# Designing an antibody Fv against a carboxymuconolactone decarboxylase-like protein

A largely helical surface that mixes charged side chains with hydrophobic ones poses a chemical problem: a binder must cover the greasy parts without stranding polar groups away from water. Here that surface belongs to a bacterial carboxymuconolactone decarboxylase-like domain-containing protein. The structures and binding effects described, however plausible, are computed predictions and not measurements.

Target: MGEQTALNQKRMELLKKFRSAAPDFMAAEFGVLQKVYSEGALAVKVKRLMSLAIALRAGCINCILSQTQYALDAGATREEILETIEVVVAMSGTTGIAESLRVIEYLDEQGKL

Starting Fv: VH: DVQLQESGPSLVKPSQTLSLTCSVTGDSLTIDLISWIRKFPGNRLEYMGYVFTSGGRNYNPSLKSRISITRDTSKNQYYLDLNSVTTEDTATYYCANLLLGYWGQGTLVTVSA VL: DIVLTQSPATLSVTPGNSVSLSCRASQSTDYLVHWYQQKSHESPRLLIKADTQRASGIPSRFSGSGSGTDFTLSINSVETEDFGMYFCQQEGVQRSTFGGGTKLEIK

Folding the sequences together gives this model.
């Protein structure tokens, strides 16, 4: 199992533990996410690519991995993910490149690079 | 307390549009999302999609070309339209708020010539 | 897409014995796992929500567990009122699927 894939599985495991520890709070948070990631003026795929860009700008490892997978689940292509990274680099420079290497490794591990 | 109730025709001819209404009564302010689920003969359940009172929606990809889920917030009503039905669409249709555990009683719709 | 496989398709049990119902996902997810009971000609009844939490009014003999791709509904000391269909559901932010169900019947 690749390193980024293993980190993402650990994230999912810990998220279940958090849900058990704070069930009412996490249920409310799930409801917010359902409302945000529904088809509206923007397609869900577009919202997931925006979320990936935000995660890359923030440098949040767990967010980068989850939003990459959620973008793939929403039908984002390799090309669309790479263009999202380009936007991040235009706004963030070398820091954007460095954070985006995690996306590159994750996609490679999934056979989608 | 919240009550959900499905209504609409029990018989629809092939190629027509199946149209159902879900009426929400009681403490309706606790409901901001309604899902539609159907149960086929043989007891298989299929998630069809949802709509928020604000209008955001998601549909099961297998139905996306034929389904529309809408609402009228002034009437506390939610609607399911399924186009171009065939006999394979014969099922009991439920509206629900899944997270809160509220389900309507279900309405059997038969698609037959 | 996520496929949920419930096993066994039918489980025969003598009242008083304990059982475990299996639900296996085709891949790991961070989705919520719910369990429902459905008796003939009734609406599904939520038993377990968000992996392990019993819904309001559900007896303590029902419990949910699991991680990764493998999830279990346990019923300790099955009572005659427990016979019927049981479904698992994975609910994600964007997607939701139901398992094929397990029929729990009297032996």

Numbering runs sequentially along each chain, not by an antibody convention. Each candidate is built on the running best and compared with it.

## Heavy-chain Ser54Leu/Gly56Leu

In CDR-H2, Ser54 grazes target Lys35, while Gly56 brushes target Ser38 and Glu39. Calculations indicate that Ser54Leu/Gly56Leu strongly disfavors complex formation. No reliable pose emerges, so the new contacts are unknown. The leucines may crowd this polar edge, or the loop may need glycine's flexibility.

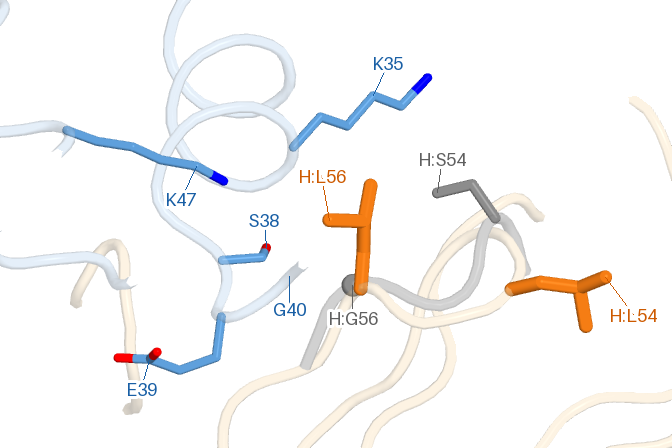
Heavy-chain Ser54Leu/Gly56Leu near target Lys35, Ser38 and Glu39, with old side chains gray, new ones orange and target residues blue. Throughout, dashed lines are the polar contacts of just the one model drawn; the text counts only contacts that most of the models share.

## Heavy-chain Leu99Tyr and light-chain Asp30Asn

Leu99 in CDR-H3 has no lasting target contact. Asp30 in CDR-L1 forms a salt bridge with target Arg11, hydrogen-bonds to Tyr70 and, through its backbone, to Arg19, and packs against Met12, Leu15 and Tyr70. This variant behaves in the model as a compromised binder. Tyr99 reaches target Ala27, but Asn30 loses Arg11 and Tyr70. The missing charge may cost more than the new packing repays.

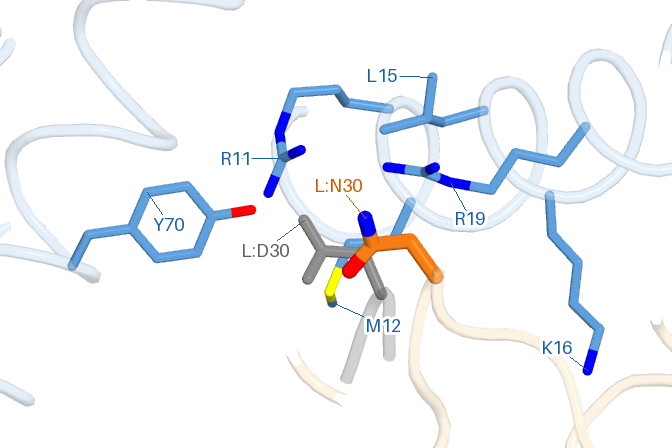
Light-chain Asp30Asn among target Arg11, Met12, Leu15, Arg19 and Tyr70.

## Heavy-chain Arg57Gln and light-chain Ser28Ile/Asp30Arg

Arg57 in CDR-H2 bonds backbone to backbone with target Glu39, Ser28 in CDR-L1 skims target Gln9 and Met12, and Asp30 pairs with target Arg11. Under these changes, predicted affinity moves downward. Gln57 keeps the backbone bond and Ile28 remains peripheral. Arg30 forfeits the salt bridge and Tyr70 hydrogen bond, and plausibly suits the positive neighborhood poorly.

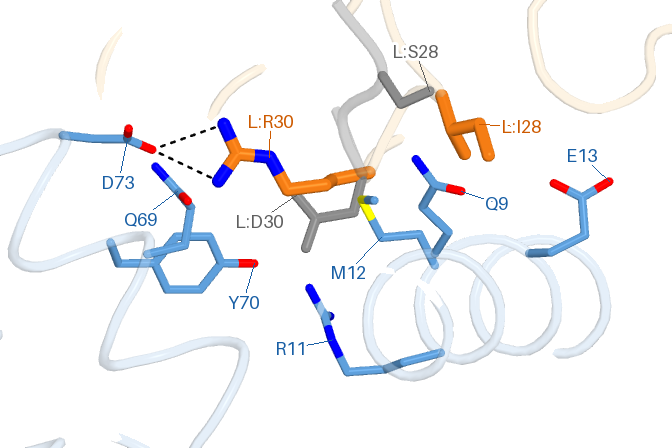
Light-chain Ser28Ile/Asp30Arg near target Gln9, Arg11, Met12 and Tyr70.

## Heavy-chain Leu99Ala and light-chain Tyr31Arg

Leu99 lacks a steady partner, and Tyr31 in CDR-L1 uses its backbone to hydrogen-bond to target Lys16. For this pair, predicted binding is essentially steady. Ala99 stays out of contact. Arg31 packs against target Arg19 and Phe30, a gain perhaps offset by repulsion from Arg19. The starting design remains the running best.

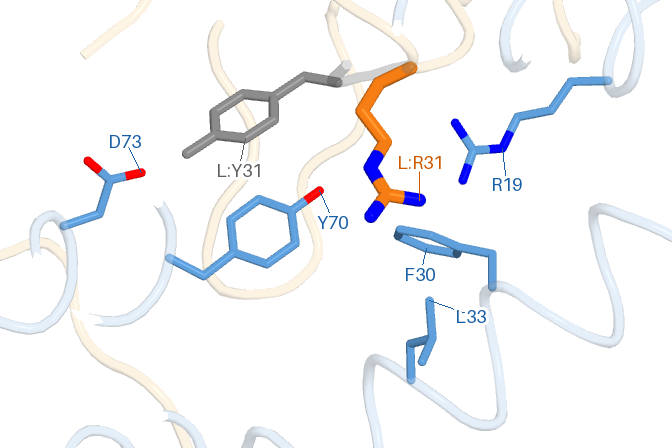
Light-chain Tyr31Arg near target Arg19 and Phe30.

## Light-chain Ser28Asn/Glu91Gln

Ser28 only skims target Gln9 and Met12. Glu91 in CDR-L3 rests on target Phe30 and hydrogen-bonds to Gln34. This variant is predicted to bind more avidly than the running best, and both changes carry forward.

Asn28 hydrogen-bonds to target Gln9, Glu13 and Lys16 and packs against Met12. Gln91 keeps Phe30 but releases Gln34. The longer reach of Asn28 may help, as may removing a charge beside an aromatic ring; their shares cannot be separated.

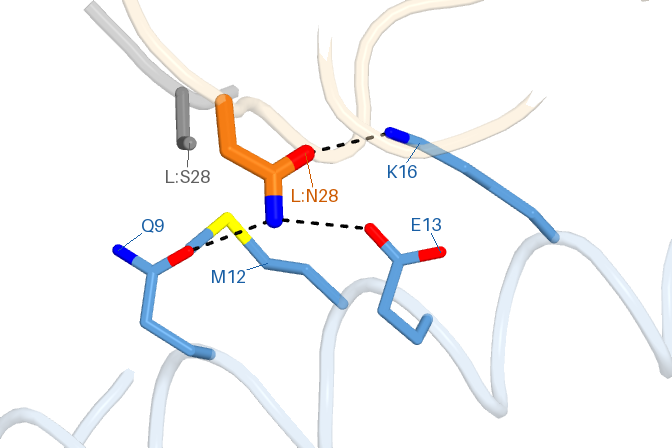
Light-chain Ser28Asn with target Gln9, Met12, Glu13 and Lys16.

## Heavy-chain Phe52His and light-chain Gln94Ser

Phe52 in CDR-H2 lies against target Gln34 and Lys35, and Gln94 in CDR-L3 against target Val44. Calculations indicate that these changes favor complex formation, and both join the running best.

His52 retains Lys35, while Ser94 hydrogen-bonds to the backbone of target Tyr37. A short hydroxyl side chain may fit this target loop neatly. Light-chain Asn28 loses its hydrogen bonds, suggesting that they are dispensable.

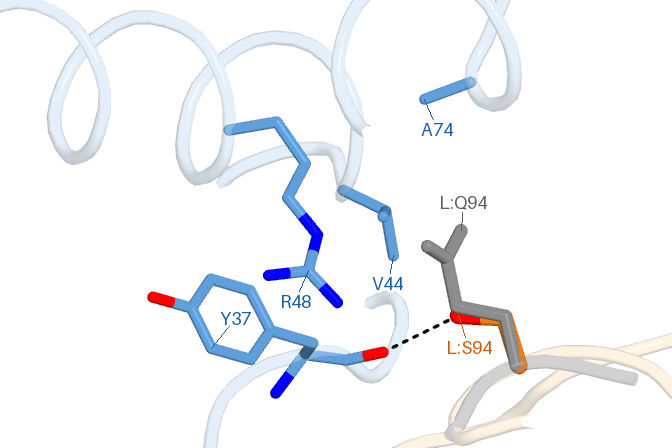
Light-chain Gln94Ser near target Tyr37 and Val44.

## Light-chain Asp30Val/Val93Phe

Asp30 engages target Arg11 and Tyr70, while Val93 in CDR-L3 sits against target Phe30, Leu33 and Gln34. This variant behaves in the model as a severely compromised binder. Val30 merely brushes target Met12, and Phe93 trades Gln34 for Tyr70. Losing the aspartate's network is a likely cause, though the larger ring may contribute.

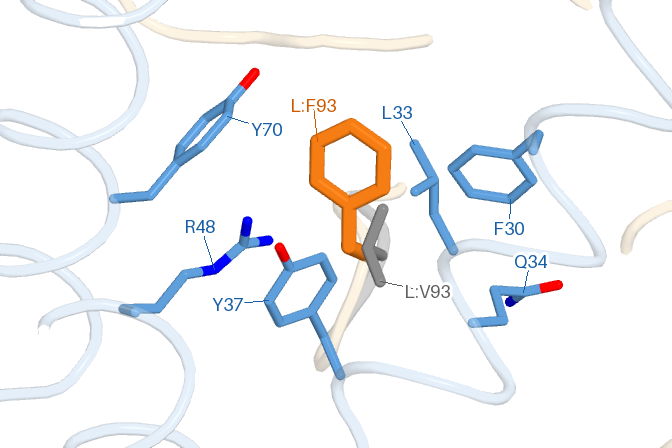
Light-chain Val93Phe near target Phe30, Leu33, Gln34 and Tyr70.

## Light-chain Thr29Ser/Gly92Leu/Val93Pro

Thr29 in CDR-L1 lightly touches target Met12 and Lys16. In CDR-L3, Gly92 grazes target Phe30, and Val93 covers Phe30, Leu33 and Gln34. Under these changes, predicted affinity moves upward, and all three enter the running best.

Ser29 and Leu92 remain marginal, and Pro93 keeps valine's partners, so the contacts do little to explain the gain. Replacing glycine and adding proline may stiffen CDR-L3, lowering the entropic cost of binding.

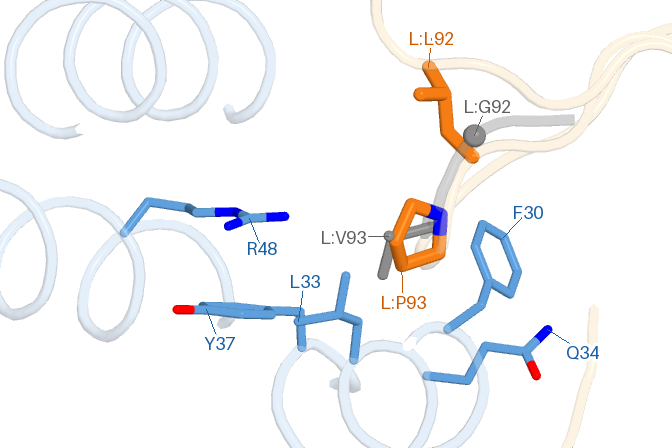
Light-chain Gly92Leu/Val93Pro near target Phe30, Leu33 and Gln34.

## Light-chain Asp30Met/Leu92Tyr

Asp30 bonds to target Arg11 and Tyr70, whereas Leu92 just reaches target Phe30. For this pair, predicted binding is much lower. Met30 packs against target Met12, Leu15 and Tyr70 without either side-chain bond. Tyr92 adds little, and light-chain Ser94 loses its hydrogen bond. Hydrophobic packing seems a poor replacement for these polar links.

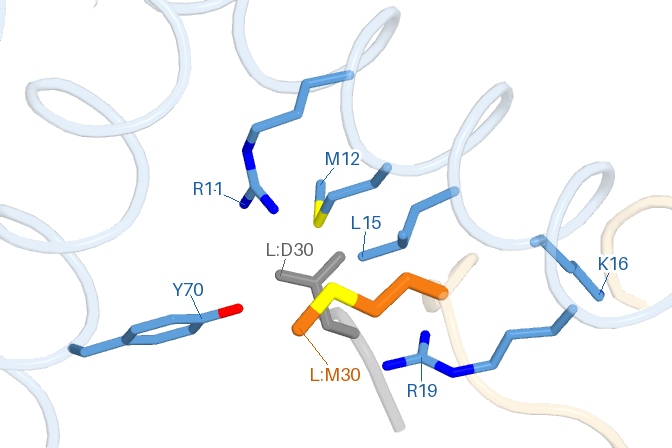
Light-chain Asp30Met among target Arg11, Met12, Leu15 and Tyr70.

## Heavy-chain Leu33Ile and light-chain Ser94Leu

Leu33 in CDR-H1 leans on target Gln34, and Ser94 bonds to the backbone of target Tyr37. This variant is predicted to bind far less avidly than the running best. Ile33 preserves its contact, while Leu94 packs against Tyr37 but has no hydroxyl to offer. That makes position 94 the likelier cause.

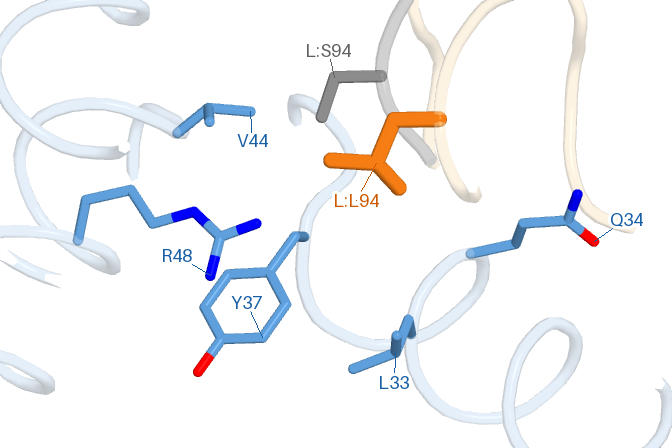
Light-chain Ser94Leu near target Tyr37 and Val44.

## Light-chain Asp30Glu/Pro93Ile/Ser94Asp

Asp30 pairs with target Arg11, Pro93 covers target Phe30, Leu33 and Gln34, and Ser94 holds the target's Tyr37 backbone. Calculations indicate that these changes strongly disfavor complex formation. Glu30 and Ile93 keep their predecessors' partners, but Asp94 finds no lasting contact. The lost hydrogen bond, a looser loop or glutamate's extra length could each contribute.

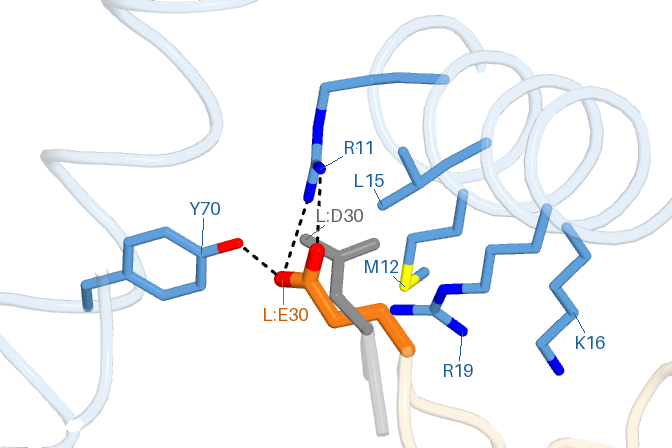
Light-chain Asp30Glu among target Arg11, Leu15, Arg19 and Tyr70.

## Heavy-chain Ser54Asp and light-chain Leu32Asp

Ser54 now rests on target Lys35, and Leu32 in CDR-L1 lies against target Arg19 and Phe30. This variant behaves in the model as a badly compromised binder. Asp54 forms a salt bridge with Lys35 and Asp32 another with Arg19, but Asp32 gives up Phe30. Charges are costly to strip of water, and these pairings may repay neither that cost nor the lost packing.

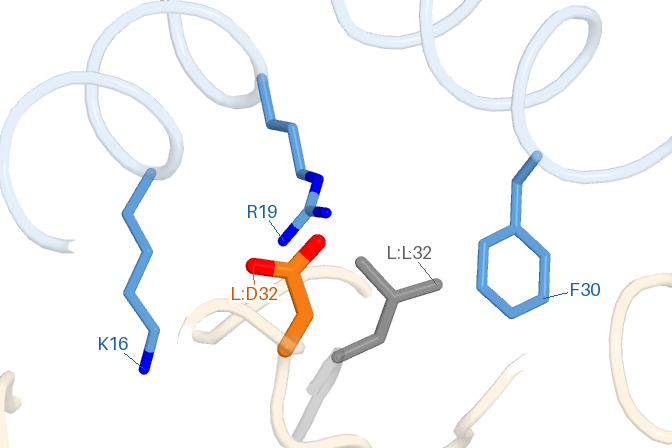
Light-chain Leu32Asp near target Arg19 and Phe30.

## Light-chain Asp30Trp/Gln91Leu

Asp30 links target Arg11 and Tyr70, and Gln91 rests on target Phe30. Under these changes, predicted affinity moves sharply downward. Leu91 keeps its contact. Trp30 spreads across target Leu15, Phe30, Leu33 and Tyr70 and still hydrogen-bonds to Tyr70, but the salt bridge disappears. Broader coverage apparently cannot make up for it, although Leu91 may share responsibility.

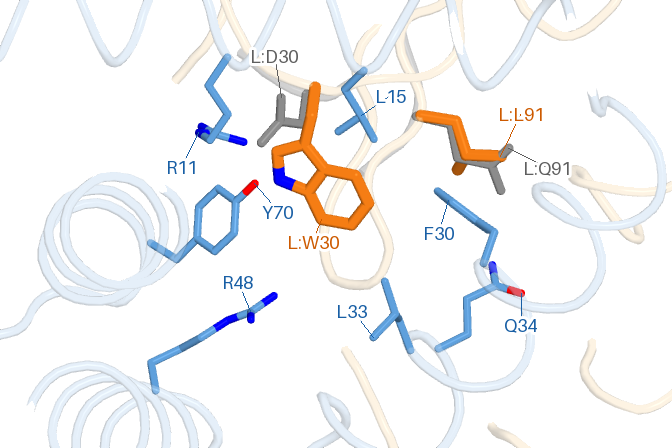
Light-chain Asp30Trp/Gln91Leu near target Arg11, Leu15, Phe30, Leu33 and Tyr70.

## Heavy-chain His52Asp and light-chain Asp30Glu/Ser94Thr

His52 packs against target Lys35, Asp30 pairs with target Arg11, and Ser94 bonds to target Tyr37. For this combination, predicted binding is far lower. Asp52 gains a salt bridge with Lys35, and Glu30 keeps the aspartate's bonds. Thr94 touches Tyr37 without hydrogen-bonding, perhaps because its methyl group misaligns the hydroxyl. Both Glu30 candidates also replace Ser94, so glutamate's own effect remains unresolved.

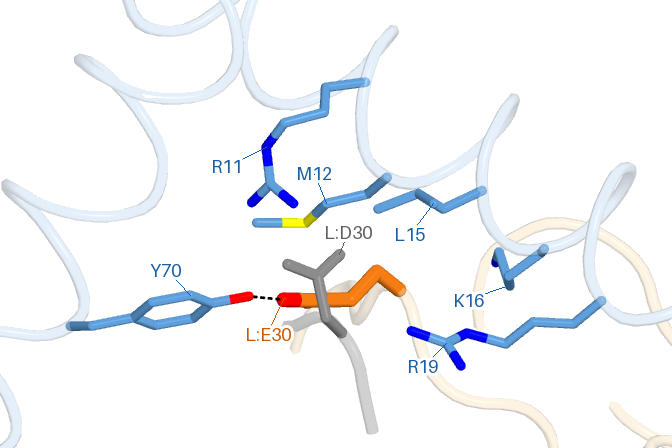
Light-chain Asp30Glu with target Arg11, Met12, Leu15 and Tyr70.

## Heavy-chain Leu33Thr/Ser54Tyr and light-chain Leu32Phe

Leu33 meets target Gln34, Ser54 meets target Lys35, and Leu32 lies against target Arg19 and Phe30. This variant is predicted to bind less avidly than the running best. All three replacements keep those partners, so the contacts leave the decline unexplained. The larger rings may simply fit less comfortably.

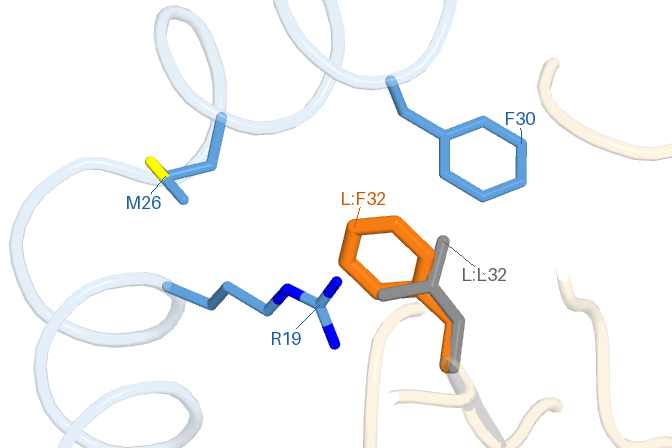
Light-chain Leu32Phe near target Arg19, Met26 and Phe30.

## The overall best design

The best design carries heavy-chain Phe52His and light-chain Ser28Asn/Thr29Ser/Glu91Gln/Gly92Leu/Val93Pro/Gln94Ser. It is predicted to bind far better than the starting Fv, with a confidently modelled interface.

Final Fv: VH: DVQLQESGPSLVKPSQTLSLTCSVTGDSLTIDLISWIRKFPGNRLEYMGYVHTSGGRNYNPSLKSRISITRDTSKNQYYLDLNSVTTEDTATYYCANLLLGYWGQGTLVTVSA VL: DIVLTQSPATLSVTPGNSVSLSCRASQNSDYLVHWYQQKSHESPRLLIKADTQRASGIPSRFSGSGSGTDFTLSINSVETEDFGMYFCQQQLPSRSTFGGGTKLEIK

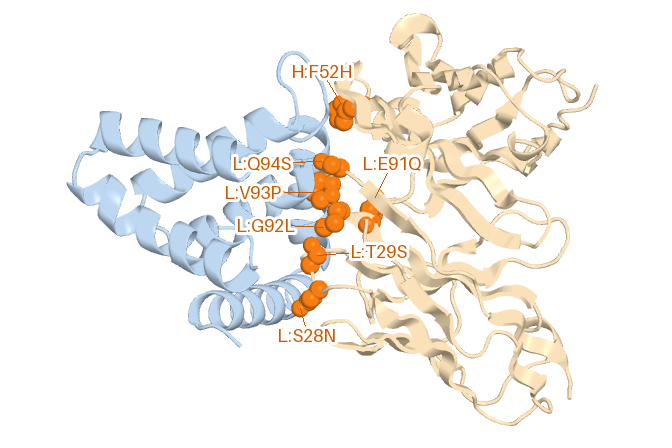
The whole final complex, with the target pale blue, the binder pale orange and side chains that differ from the start as orange spheres.

## What this target wants from a binder

The predictions favor aspartate at light-chain 30, joining target Arg11 and Tyr70, and serine at light-chain 94, bonding to the target's Tyr37 backbone. Once these are in place, every candidate replacing either fares worse, though always with other changes alongside.

Around target Phe30, they favor moderately sized, uncharged side chains: light-chain Leu32, Gln91 and Pro93, with Leu92 adjacent. At the margin, light-chain Asn28 offers an amide to target Gln9, and light-chain Asp51 pairs with target Lys16. Heavy-chain Tyr50, Arg57 and Asn58 hydrogen-bond to the target backbone at Gln34, Glu39 and Tyr37, respectively, while heavy-chain His52 and a small Ser54 rest on target Lys35.

The predictions argue against bulk at heavy-chain 54 and 56, against trading polar anchors for hydrophobic coverage, and against adding acids merely because a target lysine or arginine lies within reach.